The target was a DUF3617 family protein with the sequence: MSLARIGLAAGFLFSVAPVRAEEIVPLAGCYARLYDAAWLKAHPGQIVRRVTLSVTKTAVPRTPGETQPILADATLAMWSGQTSFSTVGACYWERVGLACNAALSAEERRLCKTKEDGVRDCRLSMTDSGSFALTQKPEGLLVTVRERLELLGPMDRASFLYLSPSNAENHAFLLQPVPEANCK

The starting design was a 72-residue minibinder: SDEIFKDPEKVKKIVEKLAKVLSPEELERLEDAFEDWKEDFESGKNNPKIQHELKKLIALFMKEHGAYDVLN

Folding the sequences together gives this model.
Amino acid sequence: MSLARIGLAAGFLFSVAPVRAEEIVPLAGCYARLYDAAWLKAHPGQIVRRVTLSVTKTAVPRTPGETQPILADATLAMWSGQTSFSTVGACYWERVGLACNAALSAEERRLCKTKEDGVRDCRLSMTDSGSFALTQKPEGLLVTVRERLELLGPMDRASFLYLSPSNAENHAFLLQPVPEANCK
Amino acid sequence: SDEIFKDPEKVKKIVEKLAKVLSPEELERLEDAFEDWKEDFESGKNNPKIQHELKKLIALFMKEHGAYDVLN
């Protein structure tokens, strides 16, 4: 008698299958790299001396049916000299890791208004905020600039740091997992 | 730290001070970003990208207009 062999087992399998994709925050944690004086002397074009990255669960609620949901928020901070600069990316999964987008949406880009003389005014969105990738490597987590990245410095100085993917010594940073306190 | 952004009244005062020196187009952008942030803050979602966008606009307008004293 094979009556309940598959139907009841399917019922049990159905009840034990966890909802994993929506609750998993890939690469969650705190990561850092401090470049010592010897390294910086050997890489004189590198202006970034310290990097921290915090990957946390996204604040954005999941939209049912979306094919490429935002899974994580990535707070990226970099030090040049004594000044820290930071940006925030909304991250989705790609084939080799997380793709994090700090750039304005297509709708935000449409805020570039055409003035009466036909000249476009994009000063309110002066630069693309950029994008970066997080790729897991055997030796750590690689942060790579994809689109020209804009990082905000201290508010009282209103300063910005810009890193291009073509910048030979300031476009990729290999980080190590560290305690959460290091992301502050 | 982002302590100013824990208090909507402080942020509102900063926006009001900047408004005095902004063009109509700049003001529209700043007010939209402020309202988007305020709604996000009050809903409890606290999306860090939305807050970061408002911070960037404030910093940008402070620099363009030499208005660093709005933070005081």

The site lay across target strands bearing Asp73, Thr87, Val88, Glu150, Leu152 and Phe160, with Met155 in a short adjoining helix and Ala158 in a loop. The binder met this mixture of nonpolar and acidic side chains mainly through its third helix. All structures and binding effects described here were predicted by computation, not measured. Each variant was built from and compared with the baseline, the best design up to that point.

## Variant 1: Glu28Asp and Lys49Glu

Changing Glu28 to Asp in binder helix 2 and Lys49 to Glu in helix 3 reduced predicted binding. Glu28 had formed a salt bridge with target Lys113, while Lys49 had hydrogen-bonded to the target backbone at Asn101 and Ala103. The variant could not be placed reliably. Either the shorter acid or the reversed charge may have been responsible, and neither was kept.

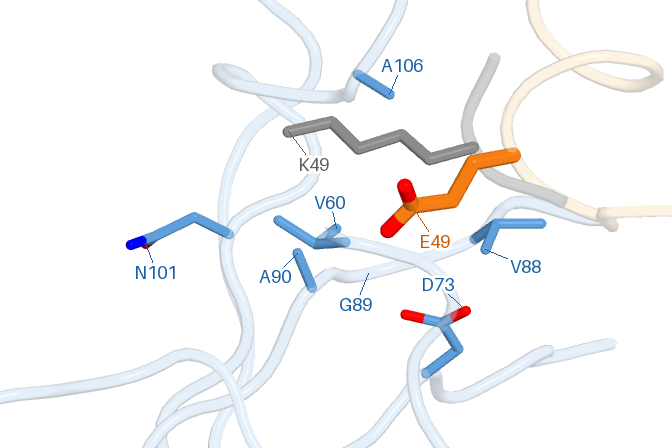
Lys49Glu, with the old side chain in gray, the new one in orange, and target residues including Asp73, Val88 and Asn101 in blue. Here and below, any dashes link polar atoms that lie close in one sampled model; the description keeps to bonds found in a majority of the models.

## Variant 2: Pro48Lys

Pro48Lys, early in helix 3, left predicted binding essentially unchanged. The proline ring had rested against target Asp73 and Val88. Lysine retained only the Val88 contact and formed no salt bridge with the aspartate, so its charge brought no evident benefit. The baseline kept proline.

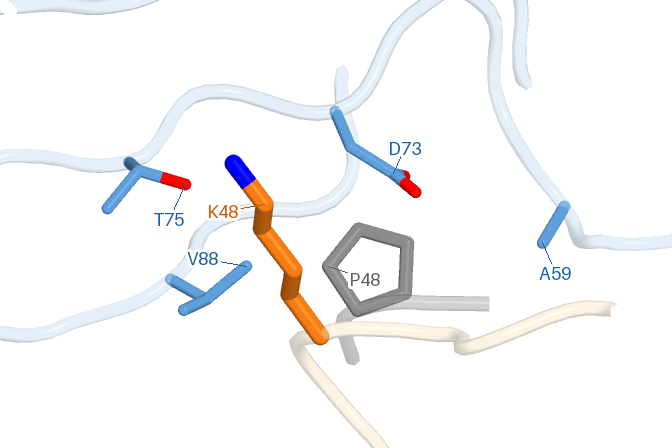
Pro48Lys beside target Asp73, Thr75 and Val88.

## Variant 3: Ala59Met

With Ala59Met in helix 3, predicted affinity increased greatly. Alanine had touched target Met155 and Ala158, and methionine reached Leu152 and Phe160 as well. The binder shifted, bringing its Ile4 against target Met155 and its Leu60 against target Phe160. The long, flexible side chain probably filled a hydrophobic space that a methyl group had left open. This variant became the baseline.

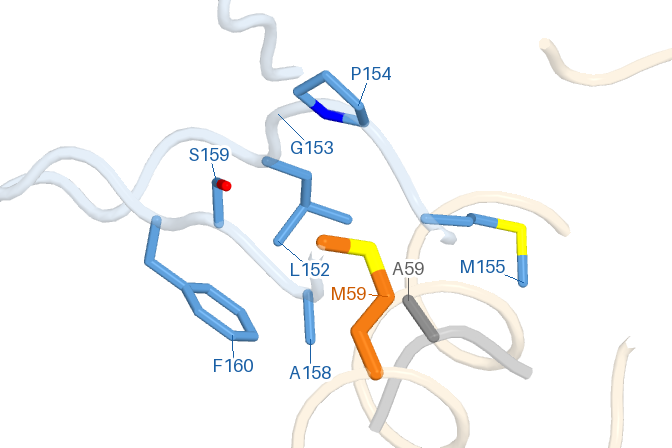
Ala59Met among target Leu152, Met155, Ala158 and Phe160.

## Variant 4: Lys49Glu and His52Gln

The helix 3 pair Lys49Glu and His52Gln was strongly disfavored by the calculation. Besides making its backbone hydrogen bonds, Lys49 had lain along target Val88, Ala90 and Ala102 to Leu104, while His52 had covered target Thr87 and Leu152. No dependable binding geometry emerged, and the two effects could not be separated. The baseline stood.

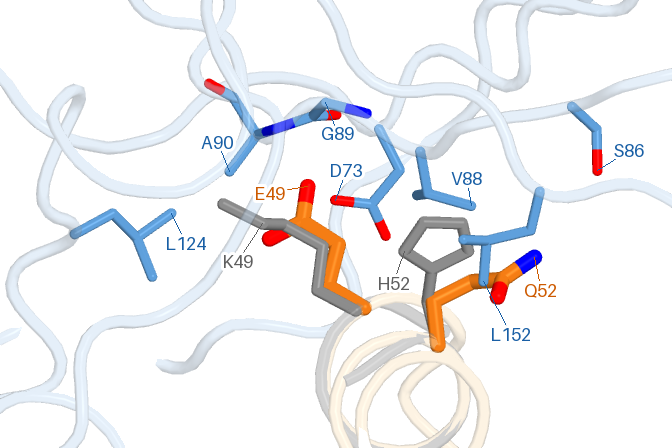
Lys49Glu and His52Gln, overlaid on the baseline pose, with target Asp73, Val88 and Leu152.

## Variant 5: Lys55Trp

Predicted affinity decreased sharply with Lys55Trp in helix 3, and the change was dropped. Lysine had leaned on target Leu152 and Met155. A rigid indole may have fitted poorly where a slender, charged chain had lain, although the modelled complex was too uncertain to show this.

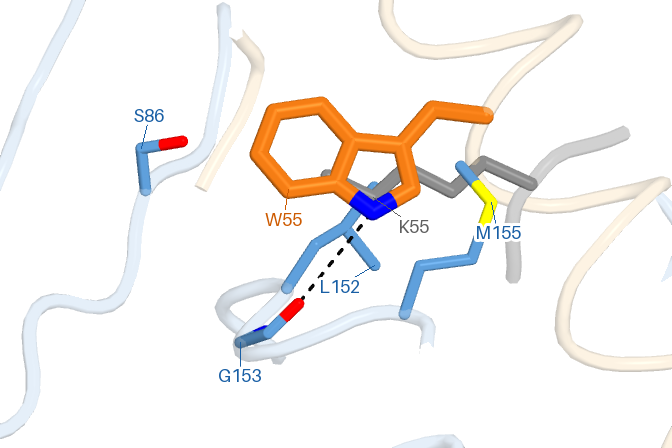
Lys55Trp near target Leu152, Gly153 and Met155.

## Variant 6: His52Glu

His52Glu was far inferior by the score, so histidine stayed. Its ring had sat over target Thr87 and Leu152, and with glutamate the binder had no well-defined placement. A carboxylate is costly to bury, but the earlier result with neutral glutamine, though confounded by a second change, was also consistent with a need for the ring itself.

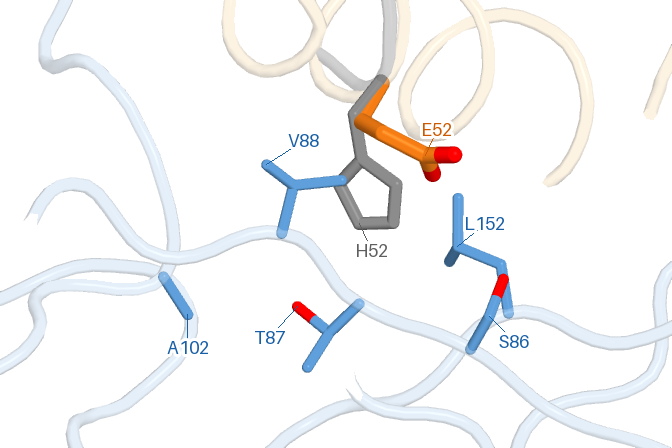
His52Glu, superimposed on the baseline pose, with target Thr87, Val88 and Leu152.

## Variant 7: Asp36Lys and Met59Tyr

Combining Asp36Lys in helix 2 with Met59Tyr greatly reduced predicted binding, and both were discarded. Asp36 had only grazed target Arg109 and Arg110, and lysine made no lasting contact. Tyrosine kept methionine's partners and added hydrogen bonds to the target backbone from Gly153 to Met155.

However, the binder moved. Despite gains elsewhere, its Pro48 left target Asp73 and Val88, and its Lys56 lost a hydrogen bond to target Ser129. Accommodating the ring may have displaced the helix.

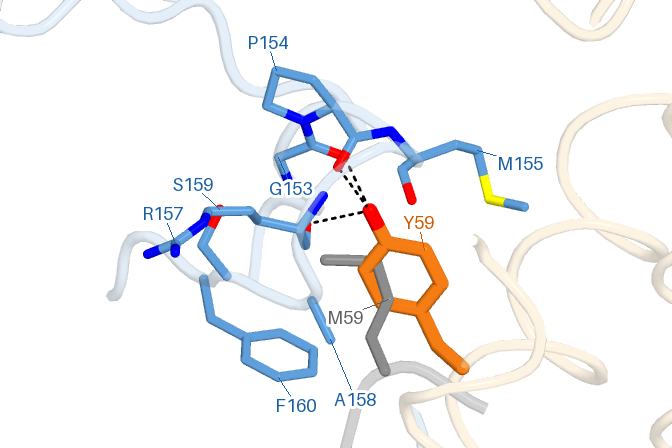
Met59Tyr with target Gly153, Pro154, Met155 and Phe160.

## Variant 8: Lys45Asn and Leu60Met

The calculation favored Lys45Asn, in the loop before helix 3, together with Leu60Met in that helix. Lys45 had scarcely reached target Ala59, whereas asparagine hydrogen-bonded to its backbone. Met60 lay against target Phe160 as leucine had. The new bond was a plausible contributor, but neither change was tested alone. Both entered the baseline.

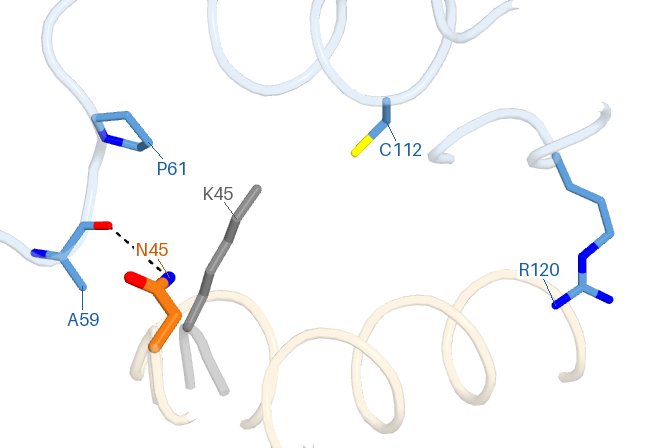
Lys45Asn near target Ala59 and Pro61.

## Variant 9: Pro48Arg

Pro48Arg decreased predicted affinity and was not retained. Arginine kept the contact with target Val88 but exchanged that with Asp73 for a hydrogen bond to Thr75. Binder Lys49 and Glu53 gained contacts, while His52 lost touch with target Val88. Since lysine had been tolerated here, the bulkier guanidinium group seemed a likelier cause than positive charge.

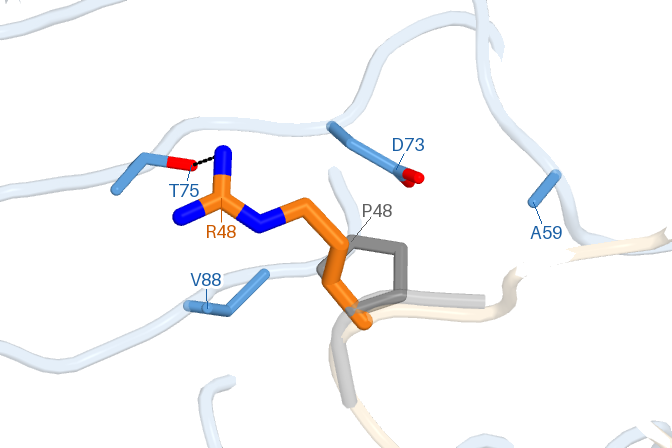
Pro48Arg beside target Asp73, Thr75 and Val88.

## Variant 10: Met59Trp and Lys63Glu

Predicted binding was much reduced by Met59Trp with Lys63Glu, both in helix 3, and the baseline stood. Met59 had nestled among target Leu152, Gly153, Met155, Ala158 and Phe160, while Lys63 had only brushed the last two. The variant gave no trustworthy arrangement. Crowding by tryptophan was plausible, but the charge reversal could have contributed.

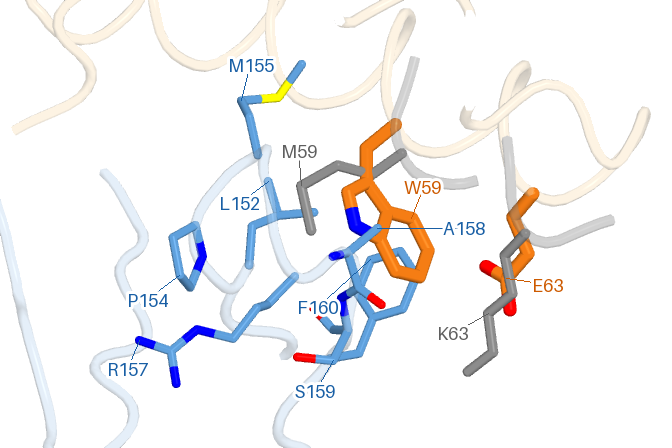
Met59Trp and Lys63Glu with target Leu152, Met155, Ala158 and Phe160.

## Variant 11: Lys55Leu

The calculation strongly disfavored Lys55Leu, so lysine remained. Leucine still touched target Leu152 and Met155. Elsewhere, binder Phe5 lost target Met155 and binder Met60 gained target Thr127. These small differences did not readily explain so large an effect. Taken with the tryptophan result, it suggested that position 55 needed a flexible chain, a charged tip or both.

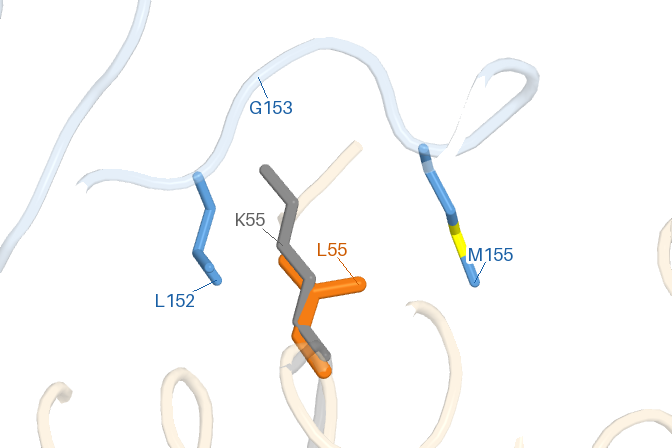
Lys55Leu against target Leu152, Gly153 and Met155.

## Variant 12: Met60Val

Met60Val was about level with the baseline by the score and was not adopted. Valine preserved the contact with target Phe160, while binder Leu57 gained target Met126 and binder Lys49 lost target Leu104. Position 60 appeared to accept nonpolar side chains of different sizes.

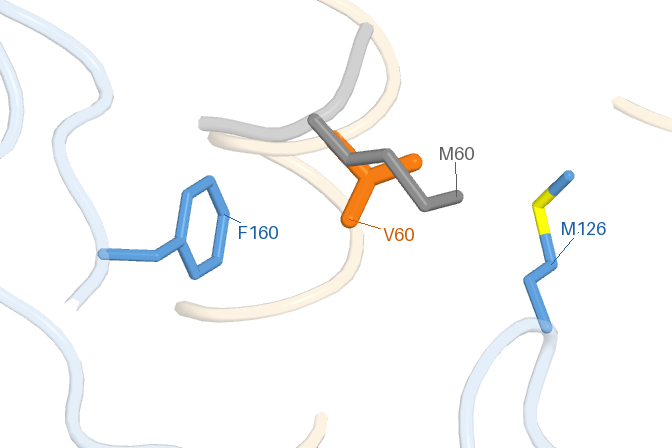
Met60Val with target Met126 and Phe160.

## Variant 13: Met59Ile

Met59Ile caused a large decrease in predicted affinity, and methionine was kept. Isoleucine held on to target Met155, Ala158 and Phe160 but missed Leu152 and Gly153, and binder Tyr68 parted from target Arg157. Hydrophobicity alone was apparently insufficient: the shorter, beta-branched chain probably lacked methionine's reach.

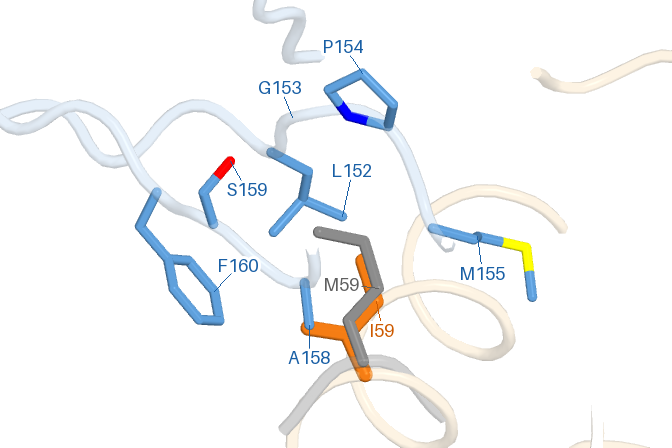
Met59Ile among target Leu152, Gly153, Met155 and Phe160.

## Variant 14: Glu35Asp and Met59Tyr

Glu35Asp in helix 2, paired with Met59Tyr, was far inferior by the score and was set aside. Neither acid at position 35 engaged the target consistently. Tyrosine again hydrogen-bonded to the target backbone from Gly153 to Met155, and the binder sat differently. Two similar outcomes with different companion changes pointed toward tyrosine, without isolating it. Extra hydrogen bonds may not have compensated for a poorer fit.

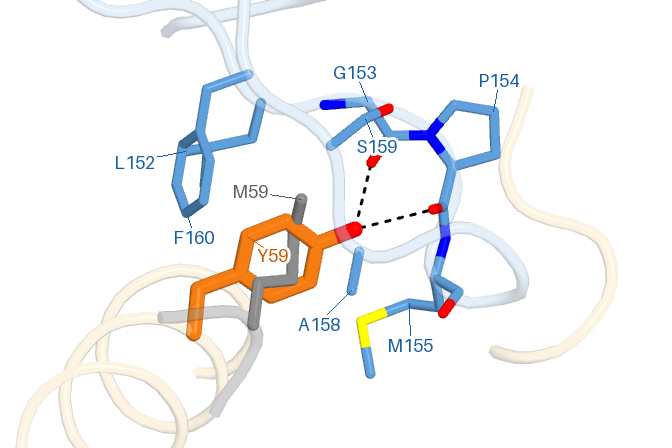
Met59Tyr beside target Leu152, Gly153, Pro154 and Met155.

## Variant 15: Lys49His

Predicted binding improved with Lys49His, which joined the baseline. Lysine had contacted target Val88, Ala90, Leu104 and the Asn101 backbone. Histidine instead hydrogen-bonded to target Asp73 and lay over Val88, Gly89 and Ala90. A flat, polar ring probably suited this stretch of small residues beside an acid. The gain came even though binder Asn45 lost its bond to target Ala59, and binder Lys56 its packing against target Glu150.

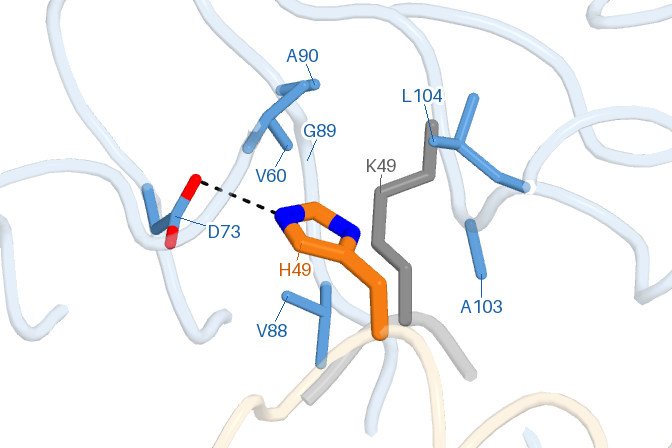
Lys49His with target Asp73, Val88, Gly89 and Ala90.

## Variant 16: Lys63Arg

Lys63Arg made no appreciable difference to predicted affinity. Arginine settled against target Phe160, which lysine had only skimmed, but binder Pro48 lost contact with target Asp73. Gain and loss may have offset each other, and the baseline retained lysine.

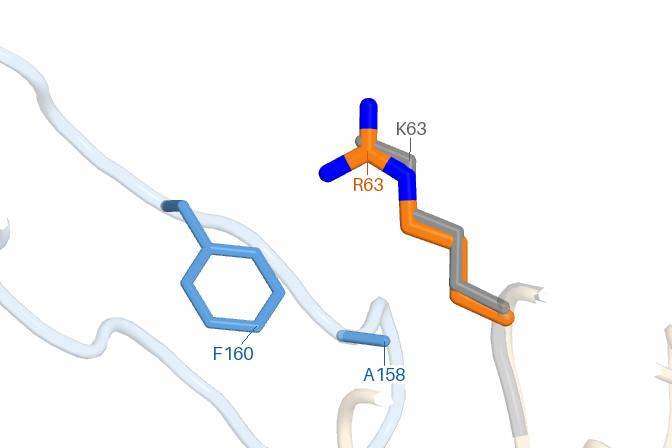
Lys63Arg near target Ala158 and Phe160.

## Variant 17: Asp36Met and Tyr68Phe

With Asp36Met in helix 2 and Tyr68Phe in the C-terminal loop, predicted binding was effectively unchanged. Methionine reached target Cys112, whereas aspartate had lacked a regular partner. Phenylalanine kept tyrosine's contacts with target Arg157 and Ala158 and added Asp156, suggesting that the hydroxyl was dispensable. Neither change was carried forward.

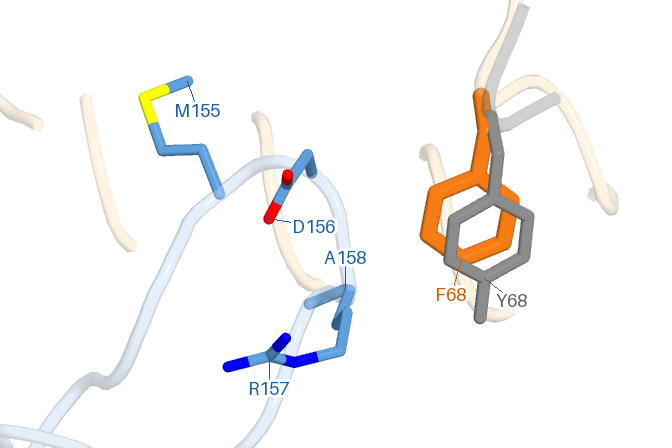
Tyr68Phe beside target Asp156, Arg157 and Ala158.

## Variant 18: Asp36Ala and Lys55Arg

The calculation was largely indifferent to Asp36Ala with Lys55Arg, and the baseline stayed. Position 36 had no persistent target contact before or after. Arginine preserved lysine's contacts with target Leu152 and Met155 and added a hydrogen bond to the Gly153 backbone. Unlike leucine and tryptophan, it shared lysine's long, flexible, positively charged character, which may explain its tolerance.

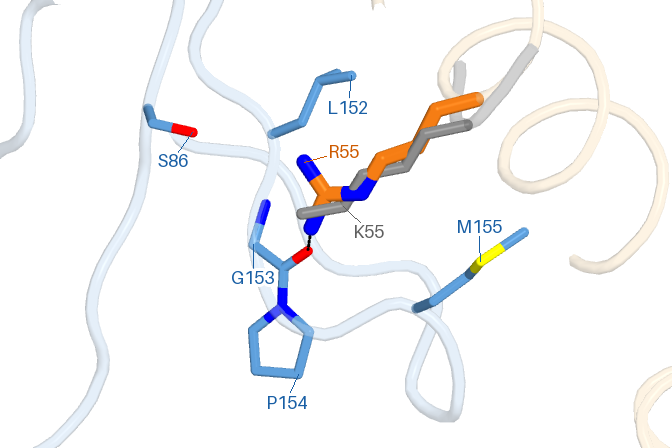
Lys55Arg with target Leu152, Gly153 and Met155.

## The final design and the target's preferences

The best design was variant 15, carrying Lys45Asn, Lys49His, Ala59Met and Leu60Met. Its predicted binding was greatly improved over the start, and its interface was modelled with confidence.

Its sequence was: SDEIFKDPEKVKKIVEKLAKVLSPEELERLEDAFEDWKEDFESGNNNPHIQHELKKLIMMFMKEHGAYDVLN

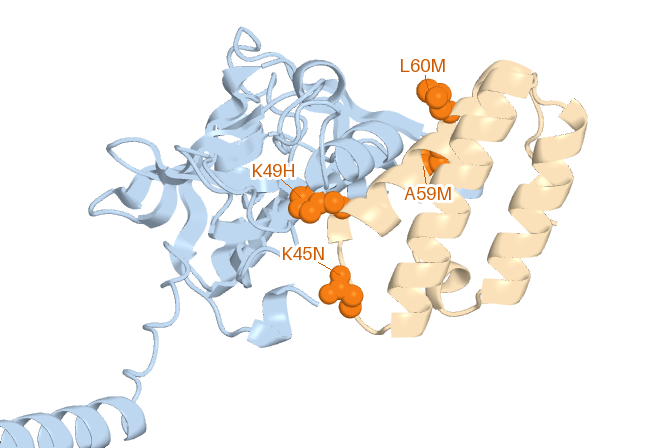
The final complex, with the target in pale blue, the binder in pale orange and side chains that differ from the start as orange spheres.

The predictions favored an interface carried by binder helix 3. At position 59 they preferred methionine, long and unbranched, reaching among target Leu152, Met155, Ala158 and Phe160. They favored histidine at 49 beside target Asp73, histidine at 52 over target Thr87, Val88 and Leu152, and lysine or arginine at 55. Binder Lys56, never varied, bonded to target Ser129 and Glu150, while binder Ile4, Phe5, Ile58 and Leu71 surrounded target Met155. Asn45 and Met60 were favored as a pair, and positions 60, 63 and 68 tolerated conservative changes.

The predictions argued against alanine or isoleucine at 59, leucine or tryptophan at 55, glutamate at 52 and arginine at 48. Tyrosine or tryptophan at 59, glutamate at 49 and glutamine at 52 were also disfavored, though only tested alongside other changes. Overall, they favored side chains that matched the shape of the site, and added contacts alone did not ensure better predicted binding.